# Editing a minibinder against bacterial glutamyl-tRNA amidotransferase

The binder covers a largely helical surface of bacterial glutamyl-tRNA amidotransferase, where nonpolar side chains lie among acidic and basic ones. It is an 82-residue minibinder that meets this surface mainly with its third and fourth helices. All structures here are predicted, and every outcome is computed from the modelled interface rather than measured.

Target sequence: MGAYLYLPPGAHGASLSRMLIDQLKARMFDAIRERRDVEKEILRVAIGEITTDATRPGRKGSDEEAIAVVRRLLKSIEDSLAMTVTDQARERLDEERRVLLSVLPPALGEDQVVEALTPVADAVRSASGDGPAMGIAMKHLKASGLTVDGKVVAAAVRRVRG

Starting binder: MKKIKLSKKEFIELAKELGFDKEYSAEEINKLYKAFDNQDSDFLELLKIAIEKYLTASEEDKEDRFNVLRYAFRRAAYTHIQ

Predicted complex (target, then binder):
């Protein structure tokens, strides 16, 4: 544990927001202490992947980027499930999948997706049809690291368009 | 179906392609290779499958298979390098 800056009581009053990577590290230390080995190991994997991704050109080191890394890792675990043949390996990968799902924001509802599309709303409205509009919306939402369902996004896009 | 076999040189080149030469020392990668070549475990089995799937992937699938391979490599490294 590193040193922390002291703040007087009442100066900030509210809970502090934490970056996803810091939440993952804290949860990994809890898993170590409580001997939750599968959780500890997948969290260490996620932290490593986020750290490596942040060194790529054009990266900002944002929470949105970290969430996208976790979602990509989750897909890789799901694809690995299709590759495994033993029950033990499958059970392990299922537990890893559940851990990563638990650190992601919940999937957004239609109203929340409409709100999240605000920065690209003009492009979505101006697209030549629902298909191109959906592409714009999905690109934006994935880049923002949001958890979304394709059917919900399609409904939101139609609502934005009109 | 037979699991993929790699020479030490091929394994080291794959680790570099995946970016792990910046995260692990040459000695650590060699230690993982020795486990990969000489042992069986669920994670080493997954790694062998992931390598084969990546090396035989179509252009369309290549990125997804790369990501699976990175996961499998890192996962095996935690077990066999430490």
């Amino acid at each position: 544990m590193g040193a922390y800056l002291y703040l007087p009581p009442g100066a900030h009053g509210a809970s502090l927001s934490r970056m996803l990577i810091d939440q993952l590290k804290a949860r990994m230390f809890d898993a170590i202490r409580e001997r939750r080995d599968v959780e500890k190991e997948i969290l260490r994997v996620a932290i490593g992947e986020i750290t490596t991704d942040a060194t790529r050109p054009g990266r900002k080191g944002s929470d949105e980027e970290a969430i996208a890394v976790v979602r990509r890792l989750l897909k890789s675990i799901e694809d690995s499930l299709a590759m495994t043949v033993t029950d033990q390996a499958r059970e392990r990968l299922d537990e890893e999948r559940r851990v990563l799902l638990s650190v992601l924001p919940p999937a957004l509802g239609e109203d929340q997706v409409v709100e999240a599309l605000t920065p690209v709303a003009d492009a979505v409205r101006s697209a030549s049809g629902d298909g191109p509009a959906m592409g714009i919306a999905m690109k934006h939402l994935k880049a923002s690291g949001l958890t979304v369902d394709g059917k919900v996004v399609a409904a939101a896009v139609r609502r934005v368009r009109g | 179906m037979k699991k993929i076999k790699l020479s030490k040189k091929e394994f080291i080149e794959l680790a570099k392609e995946l970016g792990f030469d910046k995260e692990y020392s040459a000695e650590e990668i060699n230690k993982l290779y020795k486990a990969f070549d000489n042992q069986d475990s669920d994670f080493l089995e997954l790694l062998k499958i992931a390598i084969e799937k990546y090396l035989t992937a179509s252009e369309e699938d290549k990125e997804d298979r790369f990501n699976v391979l990175r996961y499998a490599f890192r996962r095996a490294a935690y077990t066999h390098i430490q």

Each candidate is made from the running best, initially the starting binder, and compared with it.

## p.Arg65Lys

What does p.Arg65Lys do in the binder's fourth helix?

Predicted affinity is essentially unchanged, so the starting binder stays. Arg65 only grazes target Met83, and lysine has no lasting contact, suggesting that the position contributes little.

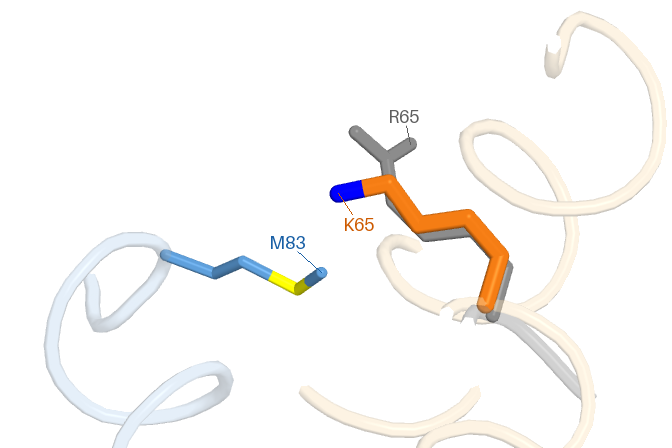
Close-up of p.Arg65Lys with target Met83, showing the old side chain in gray, the new in orange and the target in blue. In every panel, a dashed line is a polar contact in that particular model; the text counts only contacts that most of the models share.

## p.Asp42Glu and p.Asp61Asn

How does p.Asp42Glu in helix 3 fare alongside p.Asp61Asn in helix 4?

The pair is expected to enhance affinity, and both edits carry forward. Asp42 rests against target Ala89. Glutamate, one carbon longer, also reaches target Arg92 and forms a salt bridge. Position 61 has no steady contact either way, though the two effects are not separated.

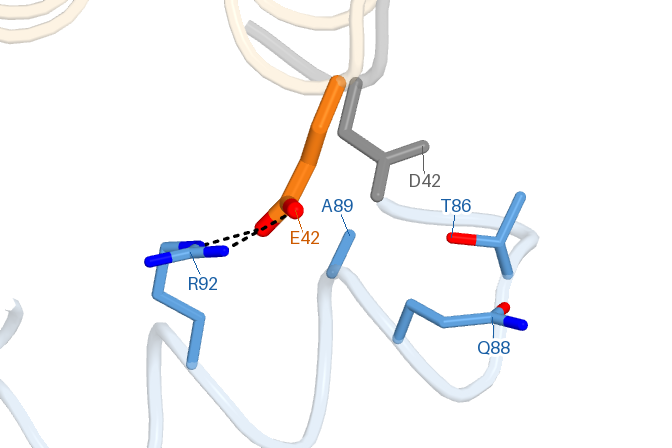
The p.Asp42Glu edit with target Thr86, Gln88, Ala89 and Arg92.

## p.Glu42Arg and p.Arg70Gln

What follows from p.Glu42Arg in helix 3 with p.Arg70Gln in helix 4?

Predicted affinity is far lower, and the pair is dropped. In the running best, Glu42 forms a salt bridge with target Arg92, and Arg70 with target Glu49. The candidate cannot be placed reliably, so its contacts are unknown, but losing both charge pairs is a plausible cause.

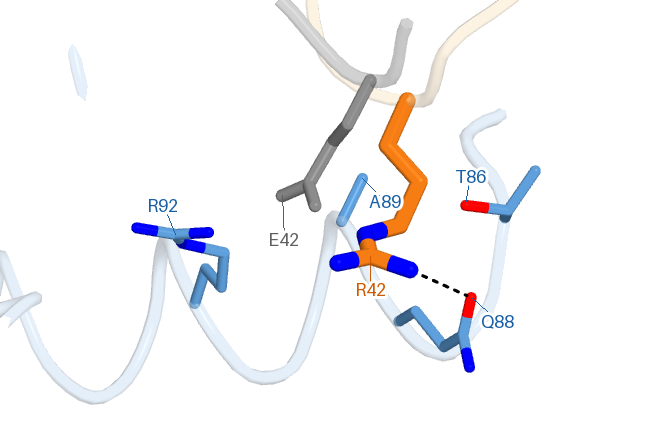
The p.Glu42Arg edit with target Thr86, Gln88, Ala89 and Arg92.

## p.Phe43Met and p.Ile49Leu

What happens when helix 3 takes both p.Phe43Met and p.Ile49Leu?

Predicted affinity is higher, making this the running best. Phe43 lies against target Arg92, which methionine only brushes, while leucine keeps isoleucine's contact with target Met83. Binder Glu42 loses its salt bridge in this model. These contacts do not explain the gain.

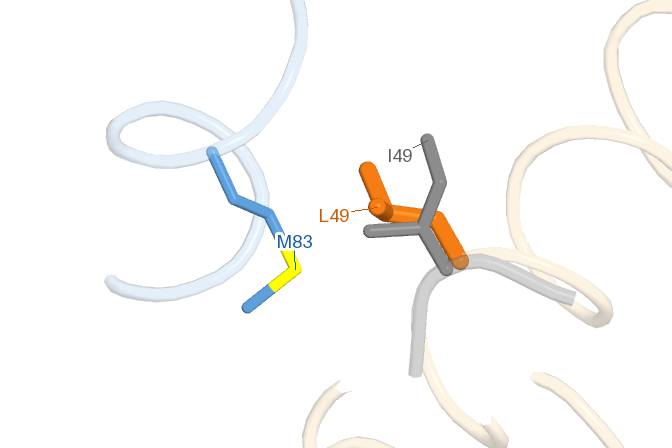
The p.Ile49Leu edit with target Met83.

## p.Asp64Arg and p.Asn67Tyr

How do p.Asp64Arg and p.Asn67Tyr fare together in helix 4?

They are expected to reduce affinity, and neither is kept. Asp64 pairs with target Lys75 while sitting near the like charge of target Asp79; arginine pairs with Asp79 instead. Tyr67 retains asparagine's contact with target Arg72 and adds a backbone hydrogen bond to target Ser76. The new contacts look reasonable, leaving the loss unexplained.

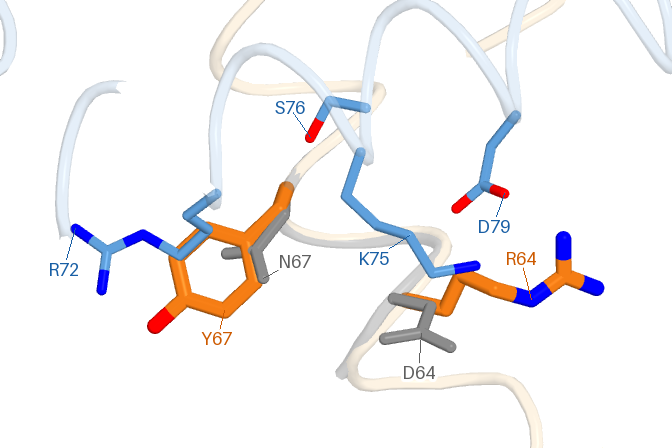
The p.Asp64Arg and p.Asn67Tyr edits with target Arg72, Lys75, Ser76 and Asp79.

## p.Arg74Met

What is the effect of p.Arg74Met in helix 4?

It is computed to be strongly unfavorable, so arginine stays. Arg74 lies across target Val45, Gly48 and Glu49, forming a salt bridge with the last. Methionine still touches Val45 and Glu49 but is uncharged, suggesting that packing alone is insufficient here.

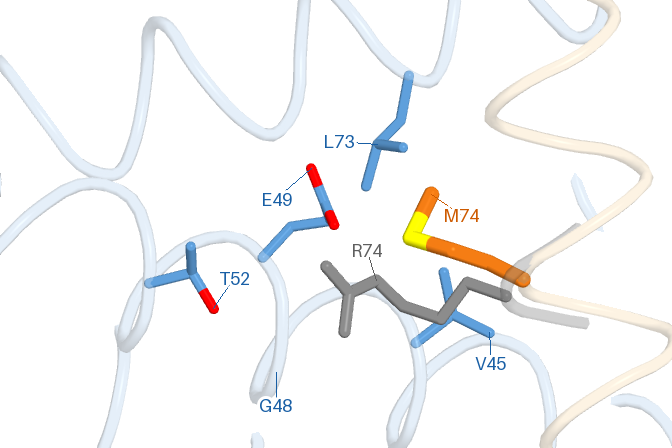
The p.Arg74Met edit with target Val45, Gly48, Glu49, Thr52 and Leu73.

## p.Glu23Leu and p.Leu46Ile

What comes of p.Glu23Leu in a loop plus p.Leu46Ile in helix 3?

Predicted affinity is much lower, and both are discarded. Leu23 cannot make glutamate's hydrogen bond to target Thr52. Ile46 settles against target Ala89 and Leu93, where leucine makes only light contacts, but binder Tyr71 loses target Ile77. Either the missing bond or the shifted packing could be responsible.

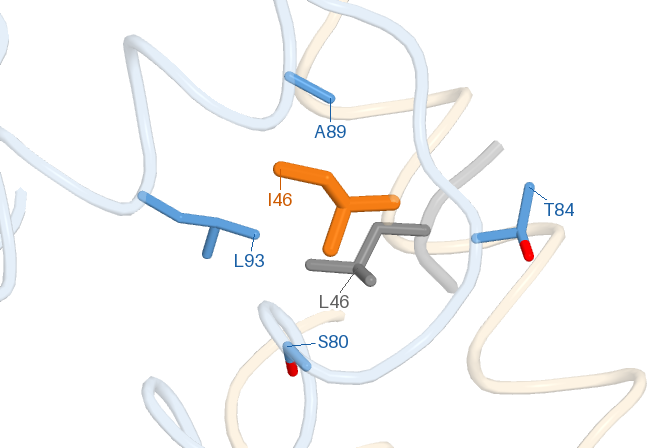
The p.Leu46Ile edit with target Ser80, Thr84, Ala89 and Leu93.

## p.Tyr24Phe

What does removing a hydroxyl from a binder loop, through p.Tyr24Phe, do?

The edit is computed to be favorable and joins the running best. Neither ring makes a steady target contact, so the interface offers no direct explanation. An effect on the loop, which also holds binder Glu23, is conceivable.

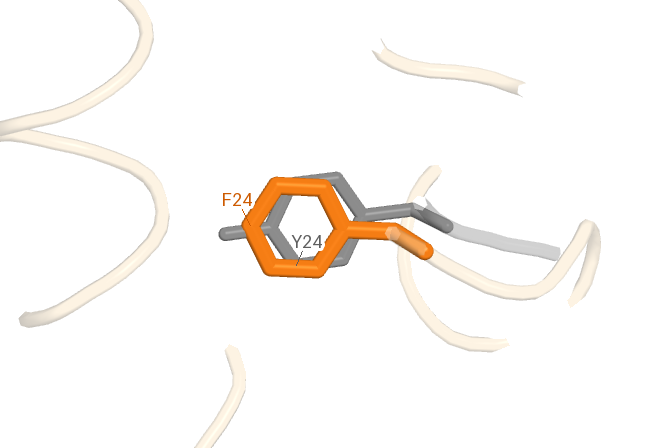
The p.Tyr24Phe edit, with no target residue near enough to draw.

## p.Tyr71Leu and p.Arg75Tyr

How does the binder fare with p.Tyr71Leu and p.Arg75Tyr in helix 4?

The pair is expected to reduce affinity sharply and is set aside. Tyr71 nestles among target Ile42, Leu73, Ser76 and Ile77 and hydrogen-bonds to target Glu96, with which binder Arg75 forms a salt bridge. No trustworthy bound arrangement emerges for the candidate, perhaps because both partners of Glu96 change at once.

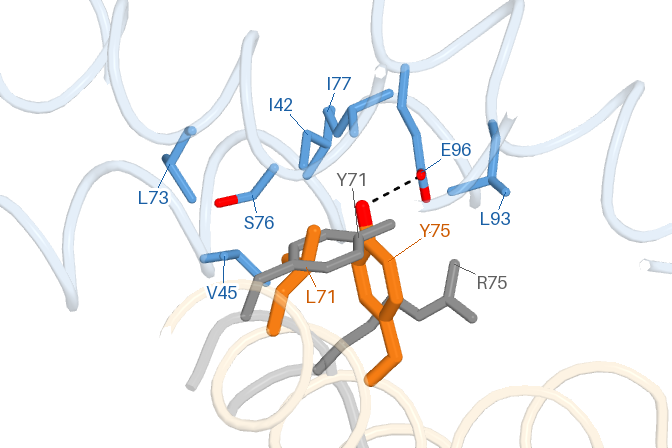
The p.Tyr71Leu and p.Arg75Tyr edits with target residues including Ile42, Leu73, Ile77 and Glu96.

## p.Glu42Asp and p.Asn67Phe

What if p.Glu42Asp in helix 3 accompanies p.Asn67Phe in helix 4?

Predicted affinity is far lower, so the running best stands. Asp42 trades the salt bridge with target Arg92 for hydrogen bonds to target Thr86 and the Ala89 backbone. Phe67 replaces asparagine's faint contacts with packing against target Arg72 and Leu73. Binder Glu23 and Asp64 lose their bonds to target Thr52 and Lys75, respectively, suggesting a wider shift that cannot be assigned to one edit.

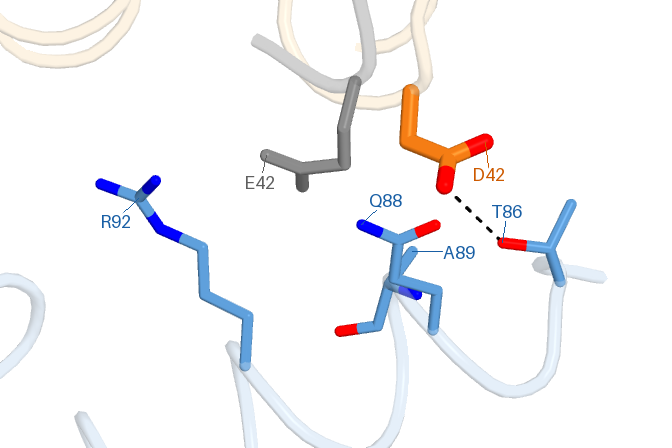
The p.Glu42Asp edit with target Thr86, Gln88, Ala89 and Arg92.

## p.Arg75Val

What does p.Arg75Val do in helix 4?

It is expected to reduce affinity greatly and is not kept. Arg75 touches target Val45 and pairs with target Glu96, despite the nearby positive charge of target Arg92. Valine scarcely reaches any of them, so length and charge probably both matter.

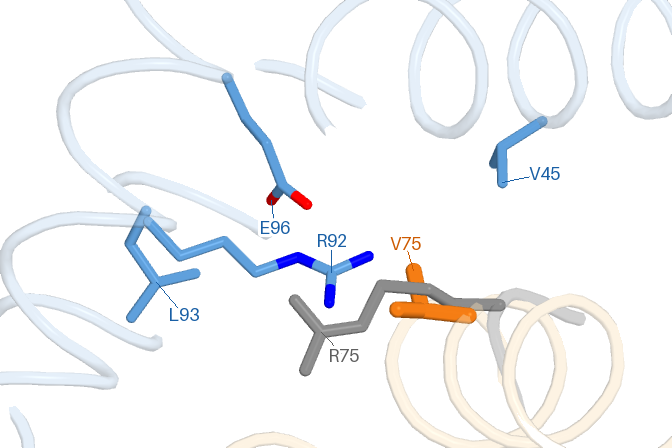
The p.Arg75Val edit with target Val45, Arg92, Leu93 and Glu96.

## p.Val68Thr

What happens when p.Val68Thr adds a hydroxyl to helix 4?

Predicted affinity is about the same, and valine is retained. Val68 contacts target Ser76 and Met83, whereas threonine hydrogen-bonds to target Ser76 and Asp79. Those bonds may only repay the lost Met83 contact and the cost of taking a hydroxyl out of water.

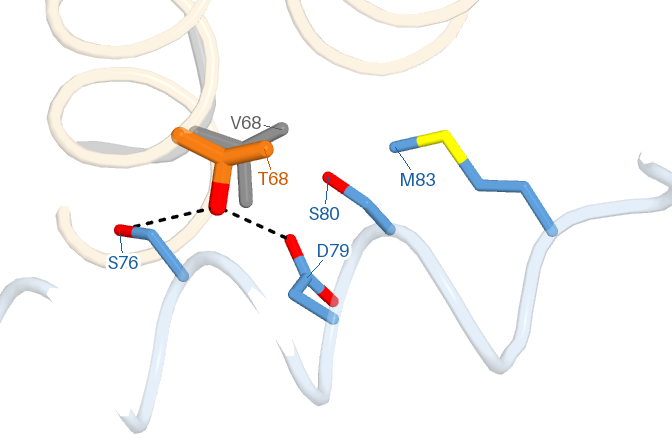
The p.Val68Thr edit with target Ser76, Asp79, Ser80 and Met83.

## p.Arg74Asp

How does the charge reversal p.Arg74Asp fare in helix 4?

It is computed to be highly unfavorable and is discarded. Aspartate still touches target Val45 but loses arginine's salt bridge to target Glu49 and hydrogen bond to target Thr52. Its negative charge now sits near Glu49, probably adding repulsion.

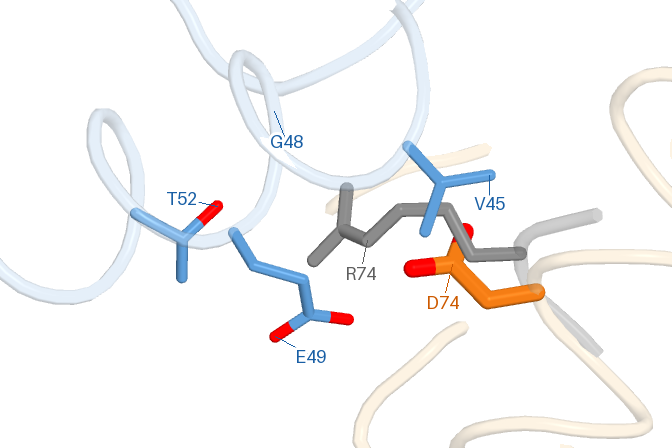
The p.Arg74Asp edit with target Val45, Gly48, Glu49 and Thr52.

## p.Arg74Phe

What about an aromatic ring at that position, through p.Arg74Phe?

Predicted affinity is much lower, and Arg74 remains. The candidate's placement is too uncertain to describe contacts. Phenylalanine can supply neither of arginine's polar bonds to target Glu49 and Thr52, which may account for the result.

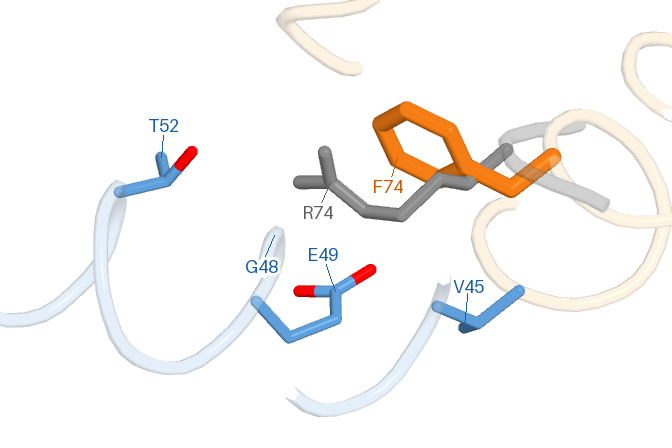
The p.Arg74Phe edit with target Val45, Gly48, Glu49 and Thr52.

## p.Arg75Trp

What is the effect of p.Arg75Trp in helix 4?

It is computed to be unfavorable, so arginine stays. Tryptophan hydrogen-bonds to target Glu41 and leans on target Arg92, but the salt bridge to target Glu96 disappears, and binder Val68 loses target Met83. The new contacts may compensate in part, since the predicted loss is smaller than with valine.

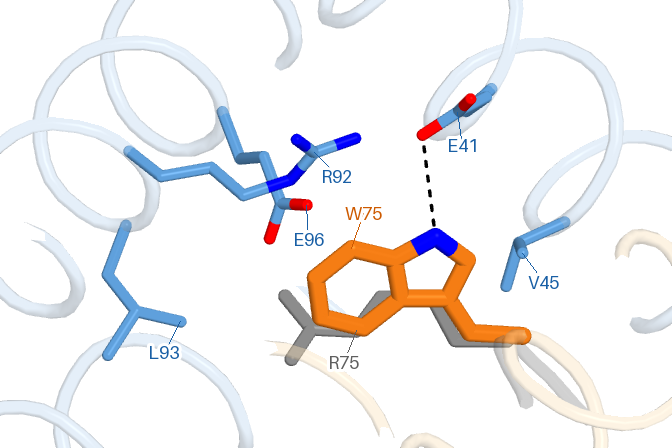
The p.Arg75Trp edit with target Glu41, Val45, Arg92, Leu93 and Glu96.

## p.Asp64Gln and p.Arg74Gln

What do p.Asp64Gln and p.Arg74Gln do together in helix 4?

They are expected to reduce affinity substantially, and neither carries forward. Gln64 hydrogen-bonds to target Asp79 instead of pairing with target Lys75. Gln74 still touches target Val45 and Glu49, but a hydrogen bond replaces its salt bridge. Neutral bonds seem poor substitutes here, although neither edit is isolated.

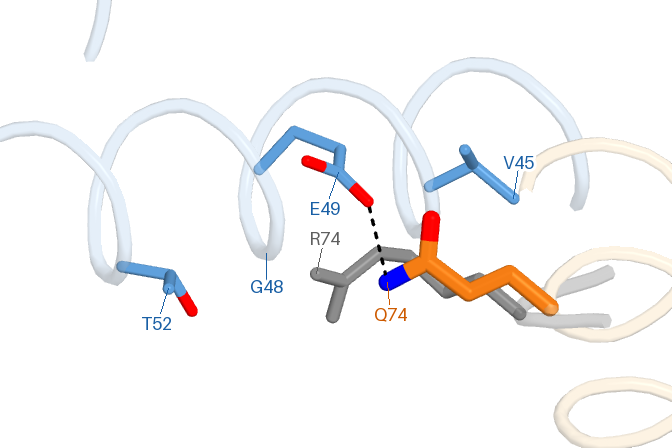
The p.Arg74Gln edit with target Val45, Gly48, Glu49 and Thr52.

## The resulting design

The overall best design: MKKIKLSKKEFIELAKELGFDKEFSAEEINKLYKAFDNQDSEMLELLKLAIEKYLTASEENKEDRFNVLRYAFRRAAYTHIQ

It carries p.Tyr24Phe, p.Asp42Glu, p.Phe43Met, p.Ile49Leu and p.Asp61Asn. Its predicted affinity is far higher than the starting binder's, and its interface is modelled with confidence.

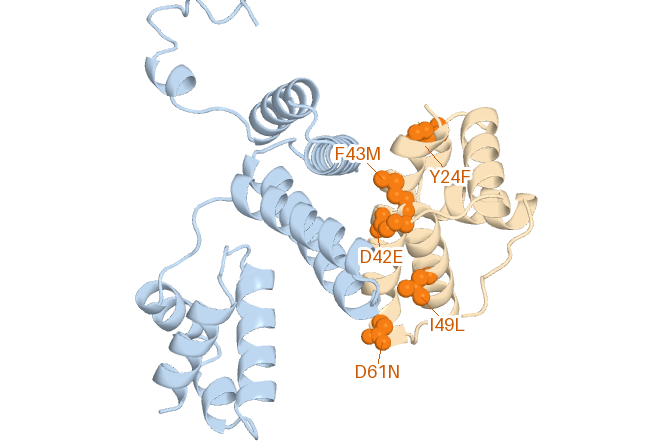
The final complex, with the target pale blue, the binder pale orange and side chains that differ from the start as orange spheres.

## What this target wants from a binder

The predictions favor long, positive side chains on helix 4 facing the target's glutamates. The clearest cases are binder Arg74, paired with target Glu49, and binder Arg75, paired with target Glu96: every replacement tried lowers predicted affinity. Binder Arg70 also pairs with Glu49, and Tyr71 offers a ring to the nonpolar patch and a hydrogen bond to Glu96, though both are tested only in paired edits.

Around this core, the favored binder has Glu42 reaching target Arg92, Asp64 pairing with target Lys75, Glu23 bonding to target Thr52, and nonpolar Leu49 against target Met83. Phe24 is preferred to tyrosine without an evident contact, while positions 65 and 68 tolerate the similar side chains tried.

The predictions argue against neutralizing or reversing the central arginines and, less certainly, against aromatic rings at binder position 67. Extra packing or hydrogen bonds gained at the expense of those arginines' salt bridges are not expected to repay the loss.